The target was heme oxygenase from Roseivivax.

Target sequence: MRAGTDVRPDAADVRPRGFRARLASETRGAHEATERDFVAIEADPAAALPDFLAASRLAMRALSAARDGRPVDEEADILDRLVDALEHDCRSSGQAPLPDLPCPEPLDTLAVGYLVLGSRLGTEVLSRRTRAAGIALPRSFTISMPKGTWRAFCARLDGIDPDGPCADRIVSDARRGFDLHRAAAARVRSQTKDRRP

Starting nanobody, numbered sequentially along its chain: EVQLVESGGGLVQPGGSLRLSCAASGFTFSDGWMSWVRQAPGKGLEWIGRIFTDDSTAYNPSLESLVTISRDNSKNTLYLQMNSLRAEDTATYYCARAEGGLFGFDDGMEYWGQGTTVTVSS

Modelled complex:
């Protein structure tokens, strides 16, 4: 972590254009609401980790089940490995597996990729904080993007006509992907409440 | 260039209140998330809370009753109001800007101020 005024702005596409700008802008509300629902892991990783892993498992399983189309690509591979790691993490913590979220309608593969890859960027920061707190990293925190994956994914998004029907579908489906995370968090909160008689 | 400058720290008696400020420049202030973090002497970083682009907030549950985060977008200034201060609140307080969070888009780089020191002592 750096302190002081010598932090430089990132030279990467901090201000995206075209479809990426539209996607970021039109999902901002859902993204921020999801961040609020998951804030406990930032405040107290030790206390929040079991619930975070349980909610992440539900959300990533739902994204995996909802993927529209079946191409073999990096995002699908990352998602598969992440799901396997979350299953392991939940078993290792002694948690009984929660029932899956209701079967979602299909989601566009770029929308699913947006959620999956975005979560890996945030997990790098969370991993540093978790390690600094003396907590062993769960396996799911070690599932990272290969170098260049985010940049290549952004290039694919940049090829989308921002005024076309594909753009509309991807934006709508990305919002639904965030909503799946929120539903997962709510399910876990409901089960935790039931476990405290 | 991004610059974050905290101010308002100092010596305060137990039970007192203090408001810290963070003057920001070099980015579109209203488009970003801003956070407060503190570090007590010899301890690790402790996240205090975050303000989102719609000015809603989220707080560390252990501090929620003691702190309020707000901002004035017309002055590019972030605030932290602290009440009922105790000796354990002695720390250096930092404001931070992040372009992402748990579901963020950047490589996890954050921009931090230099900090302002609060000492709670009789």
């Amino acid at each position: 972590m750096r302190a002081g005024t010598d932090v430089r702005p990132d030279a990467a596409d901090v201000r995206p254009r075209g479809f990426r700008a539209r996607l970021a802008s039109e999902t901002r509300g859902a993204h921020e609401a999801t961040e609020r629902d998951f804030v406990a892991i930032e405040a107290d990783p030790a206390a929040a980790l079991p619930d975070f892993l349980a909610a992440s498992r539900l959300a990533m399983r739902a994204l995996s089940a909802a993927r529209d189309g079946r191409p073999v690509d990096e995002e699908a591979d990352i998602l598969d490995r992440l799901v396997d790691a979350l299953e392991h993490d939940c078993r290792s913590s002694g948690q009984a597996p929660l029932p899956d979220l209701p079967c979602p309608e299909p989601l566009d593969t770029l929308a699913v990729g947006y959620l999956v890859l975005g979560s890996r960027l945030g997990t790098e920061v969370l991993s540093r904080r978790t390690r600094a707190a003396g907590i062993a990293l769960p396996r799911s925190f070690t599932i990272s993007m290969p170098k260049g994956t985010w940049r290549a994914f952004c290039a694919r998004l940049d090829g989308i006509d921002p005024d076309g029907p594909c753009a509309d579908r991807i934006v709508s489906d990305a919002r639904r992907g965030f909503d799946l995370h929120r539903a997962a968090a709510a399910r876990v909160r409901s089960q935790t409440k039931d476990r405290r008689p | 260039e991004v610059q974050l400058v905290e101010s308002g720290g100092g010596l305060v008696q137990p039970g007192g209140s203090l408001r810290l400020s963070c003057a920001a420049s070099g980015f579109t202030f209203s488009d970003g998330w801003m956070s407060w973090v503190r570090q007590a002497p010899g301890k690790g970083l402790e996240w205090i809370g975050r303000i989102f682009t719609d000015d809603s907030t989220a707080y560390n549950p252990s501090l929620e009753s003691l702190v309020t985060i707000s901002r004035d977008n017309s002055k590019n200034t972030l605030y932290l109001q602290m009440n009922s201060l105790r000796a354990e609140d002695t720390a250096t307080y930092y404001c931070a800007r992040a372009e992402g969070g748990l579901f963020g888009f950047d490589d996890g780089m954050e921009y931090w101020g230099q900090g302002t020191t609060v000492t709670v002592s009789s």

All structures and outcomes were computed rather than measured, so every effect on binding is a prediction.

## Variant 1: G104N

The CDR3 mutation G104N was predicted to improve binding greatly. Gly104 had only grazed the target around Gly118, Leu121 and Gly122, whereas Asn104 rested against Leu121 and formed a main-chain hydrogen bond with the backbone of Gly118. The nanobody also repositioned: its Phe103 reached target Leu115, and its Leu102 exchanged target Ile41 and Leu126 for target Phe52. Replacing a flexible glycine may have helped the loop settle against the target's helices. This variant became the template, the design on which further mutations were made.

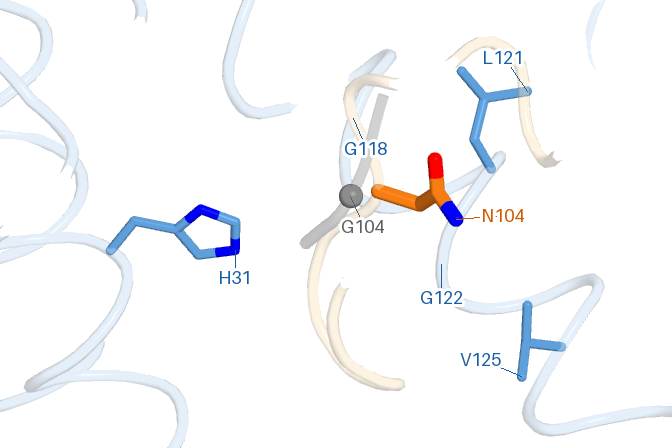
G104N beside target Gly118, Leu121 and Gly122, with the old residue in gray, the new side chain in orange and target residues in blue. Throughout, dashed lines are the polar contacts of just the one model drawn; the text follows the consensus of the predictions, so the two can differ.

## Variant 2: S56W and G108M

Combining S56W in CDR2 with G108M in CDR3 was strongly disfavored by the calculation. Ser56 had hydrogen-bonded to target Arg36, while tryptophan merely lay against it. Gly108 had brushed target Leu121 and Arg128, and methionine found no lasting partner. Either the lost polar bond or the added bulk could have been responsible, and neither mutation was kept.

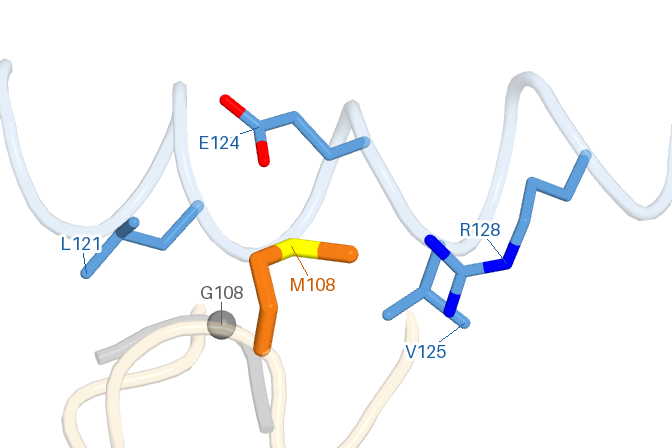
G108M with target Leu121, Glu124, Val125 and Arg128.

## Variant 3: N104P

N104P in CDR3 was predicted to be harmless. Proline, which has no backbone NH, gave up the hydrogen bond to target Gly118 but fitted against Leu121 and Gly122. That bond therefore seemed dispensable. What asparagine and proline shared was a compact side chain touching target Leu121 and less backbone freedom than glycine. With no gain from the exchange, the template retained Asn104.

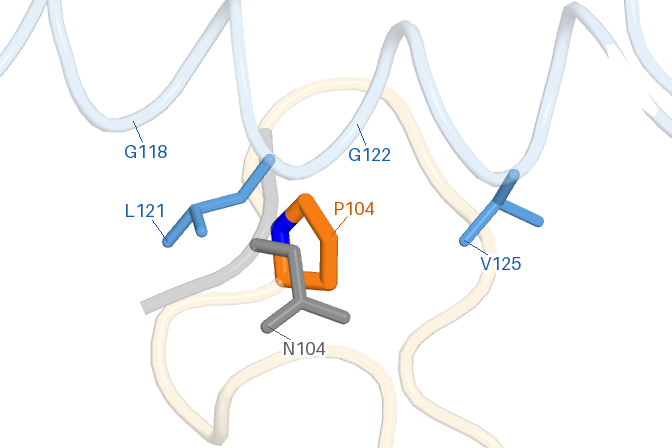
N104P near target Gly118, Leu121, Gly122 and Val125.

## Variant 4: D54S and M109K

With D54S in CDR2 and M109K in CDR3, the design ranked better than the template. Asp54 had placed a negative charge close to target Glu32, and serine replaced this pairing of like charges with a hydrogen bond. Met109 had made no consistent contact, and lysine only skimmed target Ala11. Relief of repulsion was thus the likelier explanation, although neither mutation was tested alone. Both entered the template.

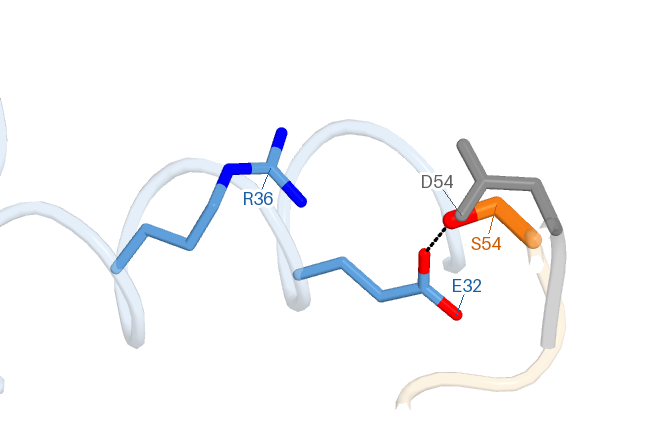
D54S alongside target Glu32 and Arg36.

## Variant 5: F103L and D107W

The CDR3 pair F103L and D107W was predicted to be very harmful. Phe103 had nestled among target His31, Leu115, Gly118, Ser119, Phe178 and His181. The smaller leucine preserved the backbone hydrogen bonds to target His31 and Glu35 but lost the packing against His31, Leu115 and Gly118. Meanwhile, position 107 traded target Trp150 for Leu121, which the binder's Asn104 ceased to touch. An underfilled pocket and crowding by tryptophan were both plausible causes. The pair was discarded.

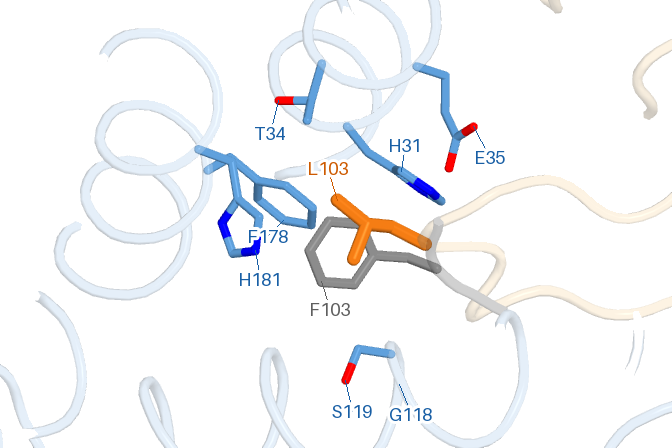
F103L among target His31, Glu35, Gly118, Ser119, Phe178 and His181.

## Variant 6: G108A

The calculation was indifferent to G108A in CDR3. Glycine had made only glancing contact with target Leu121, and alanine had no regular partner. Elsewhere, binder Ala58 gained contact with target Val39 while binder Asp107 left target Trp150. Position 108 appeared to tolerate a methyl group without profiting from it, and glycine stayed.

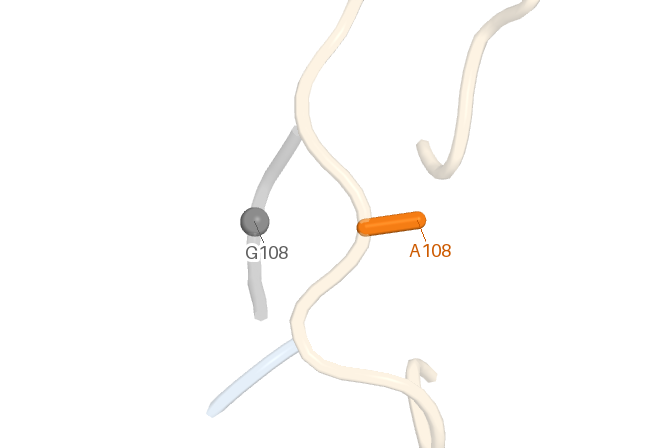
G108A, with the old binder superimposed on the new pose and no target residue near enough to draw.

## Variant 7: W33K and T57A

Together, W33K in CDR1 and T57A in CDR2 were predicted to impair binding. Trp33 had covered target His31, Glu32 and Glu35 and hydrogen-bonded to Glu32. Lysine formed a salt bridge with Glu35 but lost that bond and the His31 contact, and the backbones of binder Leu102 and Phe103 no longer bonded to Glu35. Position 57 lost only a faint contact with target Arg36. The new charge pair apparently could not make up for the disrupted hydrogen bonds, and the template was unchanged.

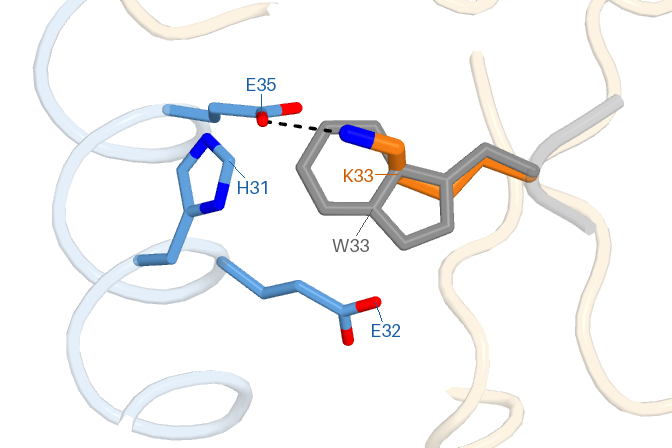
W33K facing target His31, Glu32 and Glu35.

## Variant 8: F105P

F105P in CDR3 ranked far worse than the template. The phenylalanine ring had sat against target His31, Tyr114, Gly118, Trp150 and Phe178, a largely aromatic surface well suited to a broad, flat side chain. Proline scarcely reached this surface, and the nanobody moved on the target. As a single mutation, this established the importance of position 105 in the model, though backbone restriction may have added to the cost of losing the ring. Phe105 was retained.

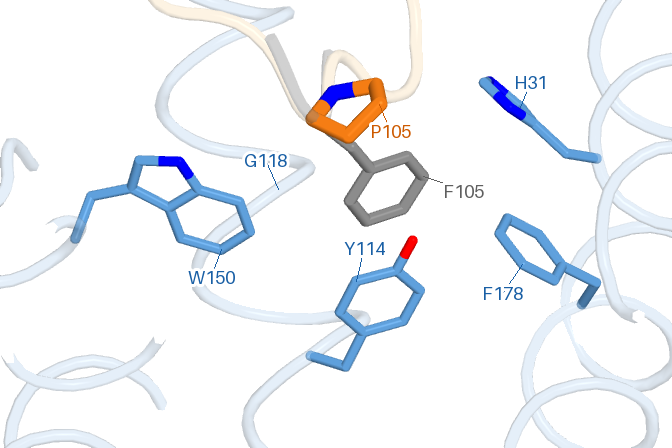
F105P with target His31, Tyr114, Gly118, Trp150 and Phe178.

## Variant 9: L102I

The CDR3 mutation L102I left predicted binding about the same. Both isomers made a backbone hydrogen bond to target Glu35 and leaned on the target's Phe38 and Phe52. Isoleucine also reached target Leu126, but the salt bridge between binder Glu110 and target Arg129 disappeared. Either branched hydrophobic side chain seemed adequate for this nonpolar patch, and the template kept leucine.

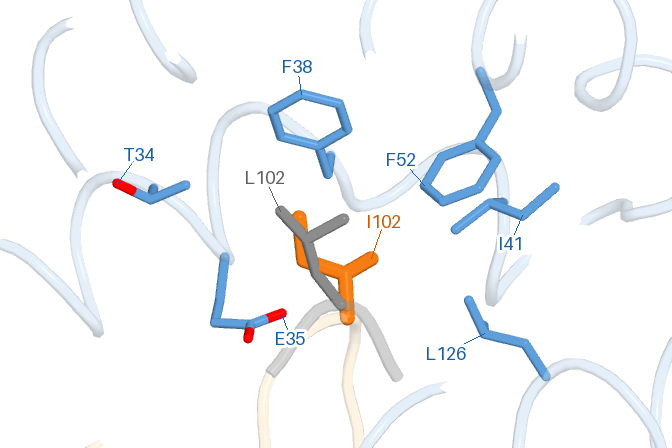
L102I near the target's Glu35, Phe38, Phe52 and Leu126.

## Variant 10: F105G and D107H

The calculation disfavored F105G combined with D107H, both in CDR3. Glycine abandoned the aromatic cluster, making only marginal contact with target Leu121 and Trp150. Where Asp107 had simply touched Trp150, histidine hydrogen-bonded to it and also met target Asp13 and Leu121. These additions may have partly offset the missing ring, but the effects could not be separated. Neither mutation was carried forward.

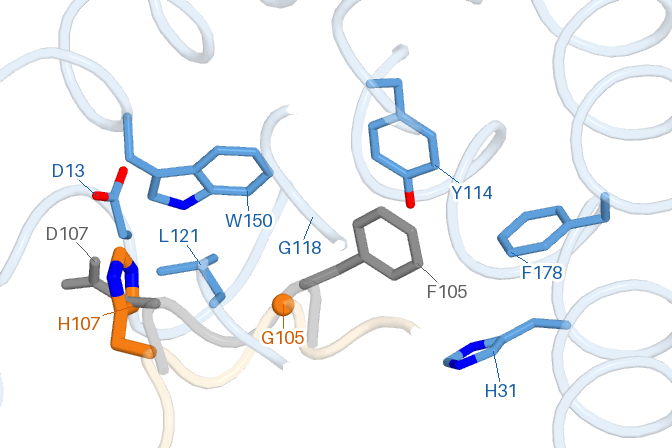
F105G and D107H with target Asp13, Tyr114, Leu121, Trp150 and Phe178.

## Variant 11: F52W and F103Q

A variant carrying F52W in CDR2 and F103Q in CDR3 ranked about level with the template. Binder Trp52 covered target Glu32, Glu35 and Arg36, as phenylalanine had. Gln103 lost contact with target Gly118 and His181, but kept its other partners and added hydrogen bonds to the backbones of target Leu115 and Ser119. Binder Asp31 also gained a salt bridge to target Arg28. Polar bonds may therefore have compensated for the ring at 103, at least in the presence of Trp52. The pair was not adopted.

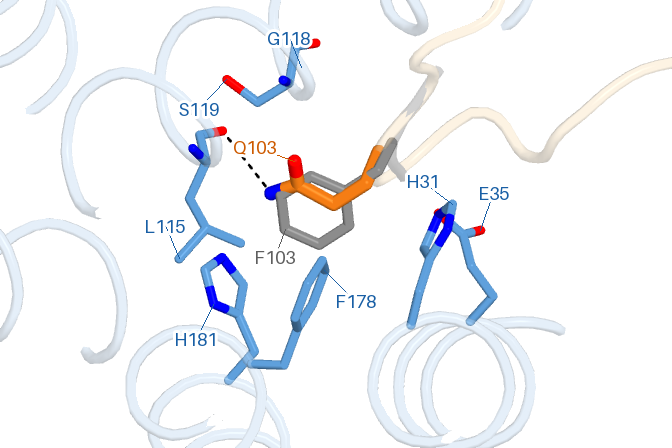
F103Q among target His31, Leu115, Ser119, Phe178 and His181.

## Variant 12: S54H and F105Y

S54H in CDR2 and F105Y in CDR3 were jointly predicted to be harmless. Tyrosine preserved the contacts of Phe105 and added a hydrogen bond to the backbone of target Tyr114, consistent with this site's apparent preference for an aromatic ring. His54 lost the serine's bond to target Glu32 without restoring a negative charge. The effects may have been small or may have cancelled, and the template remained as it was.

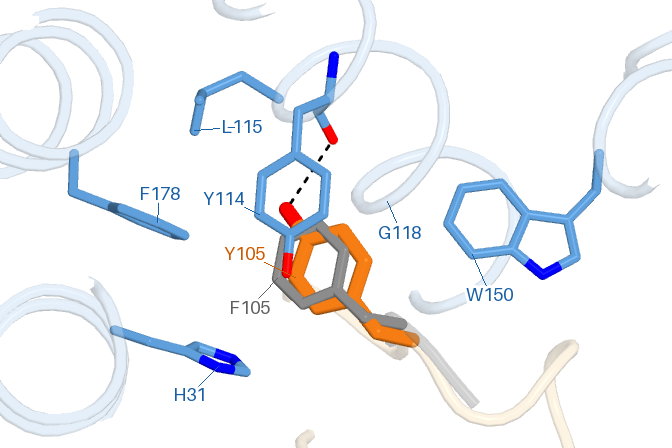
F105Y beside target His31, Tyr114, Trp150 and Phe178.

## Variant 13: N104G

The CDR3 reversion N104G was predicted to impair binding severely. The backbone bond to target Gly118 vanished, contact with Leu121 became slight, and the nanobody changed position. Its Leu102 moved from target Phe52 back to Ile41 and Glu42, while its Phe103 withdrew from target Leu115 and Gly118. This roughly mirrored the first variant, suggesting that residue 104 governed how its neighbors were seated. Asn104 stayed in the template.

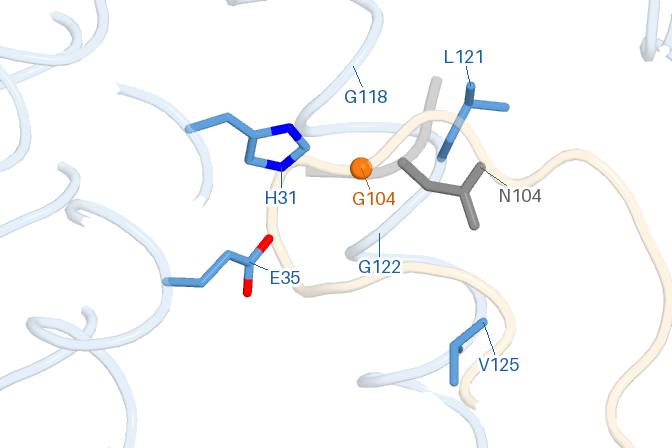
N104G with target His31, Glu35, Gly118, Leu121 and Gly122.

## Variant 14: G101K

G101K in CDR3 was neither favored nor disfavored. Glycine had hardly engaged the target, whereas lysine stretched along Val125, Leu126 and Arg129, formed a salt bridge with Glu42 and bonded through its backbone to Glu35. Its positive charge, however, lay near target Arg129. Repulsion and the cost of removing water from a charged group may have consumed the gains, and the mutation was not kept.

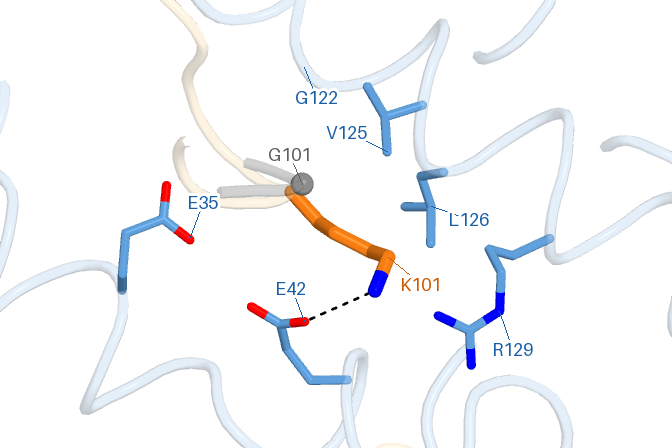
G101K near target Glu35, Glu42, Val125, Leu126 and Arg129.

## Variant 15: T53R

Introducing T53R into CDR2 made little difference to the ranking. Arginine maintained the contact with target Arg28 and the backbone bond to Glu32, but lost threonine's side-chain bond to Glu32 and brought a like charge close to Arg28. Elsewhere, binder Gly108 gained a backbone bond to target Arg128. The local contacts did not readily explain this tolerance. The template retained Thr53.

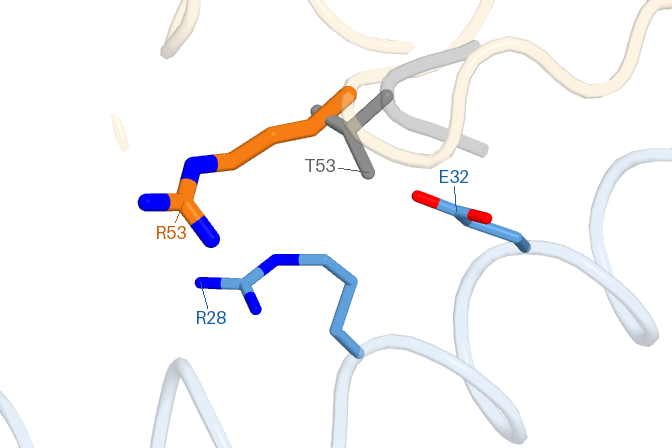
T53R next to target Arg28 and Glu32.

## Variant 16: E99P and G101I

The CDR3 pair E99P and G101I was predicted to be helpful. In place of glycine's fleeting contacts, Ile101 lay against target Ile41, Glu42, Leu126 and Arg129 and made a backbone bond to Glu35. Glu99 had rested on target His31, while proline only brushed Val125. Isoleucine plausibly filled much the same space as lysine without the burden of a charge, although Pro99 could also have contributed by stiffening the loop. Both mutations joined the template.

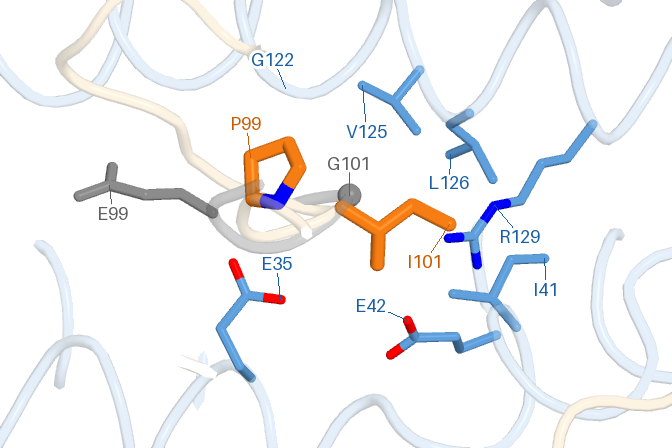
G101I and E99P with target Glu35, Ile41, Glu42, Val125, Leu126 and Arg129.

## Variant 17: A58F and N104M

With A58F in CDR2 and N104M in CDR3, the design ranked far worse. Phe58 kept alanine's contact with target Val39 and extended to Arg36, which lost its hydrogen bond and packing with binder Ser56. Met104 retained asparagine's interactions with target Gly118 and Leu121 and also reached Gly122 and Val125. Displacement of Ser56 or excess bulk at 104 might have been to blame, but the contacts did not settle which. Both mutations were rejected.

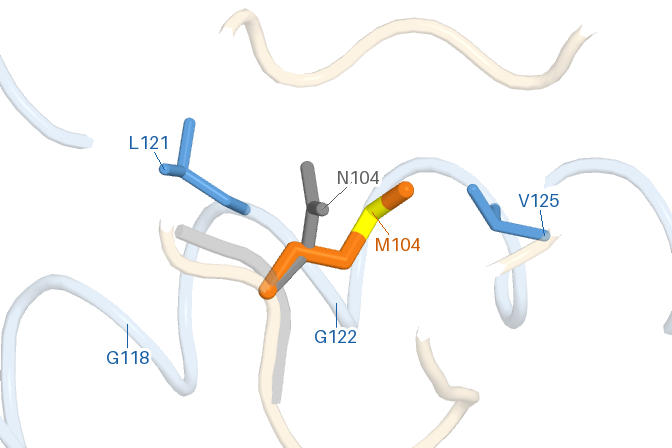
N104M beside target Gly118, Leu121, Gly122 and Val125.

## The resulting design

The best design was variant 16, which carried D54S, E99P, G101I, G104N and M109K. It ranked far better than the starting nanobody, and its interface was predicted with confidence.

Final sequence: EVQLVESGGGLVQPGGSLRLSCAASGFTFSDGWMSWVRQAPGKGLEWIGRIFTSDSTAYNPSLESLVTISRDNSKNTLYLQMNSLRAEDTATYYCARAPGILFNFDDGKEYWGQGTTVTVSS

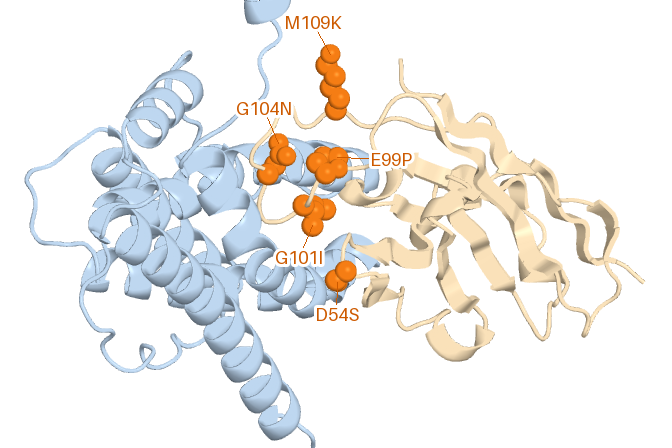
The whole final complex, with the target in pale blue, the binder in pale orange and side chains that differ from the start as orange spheres.

Against this target, the predictions favored a binder whose CDR3 residues 101 to 105 fitted closely against the helices, with backbone hydrogen bonds to target His31, Glu35 and Gly118. The clearest preferences were for asparagine or proline over glycine at 104, and for an aromatic ring at 105 against target Tyr114, Trp150 and Phe178. Position 102 accepted leucine or isoleucine, and 103 accepted phenylalanine or, alongside binder Trp52, a hydrogen-bonding glutamine. Hydrophobic isoleucine at 101 was favored together with Pro99.

Around this core, the preferred models placed binder Trp33 and Phe52 over target Glu32 and Glu35, with small hydroxyl side chains at 54 and 56 bonding to target Glu32 and Arg36. Binder Trp47, Arg50 and Glu110 supplied further packing and salt bridges, but were never varied. The predictions argued against glycine at 104 and loss of the ring at 105. Less certainly, because the mutations came in pairs, they also argued against an acid at 54, lysine at 33, leucine at 103, and bulky replacements that cost existing hydrogen bonds.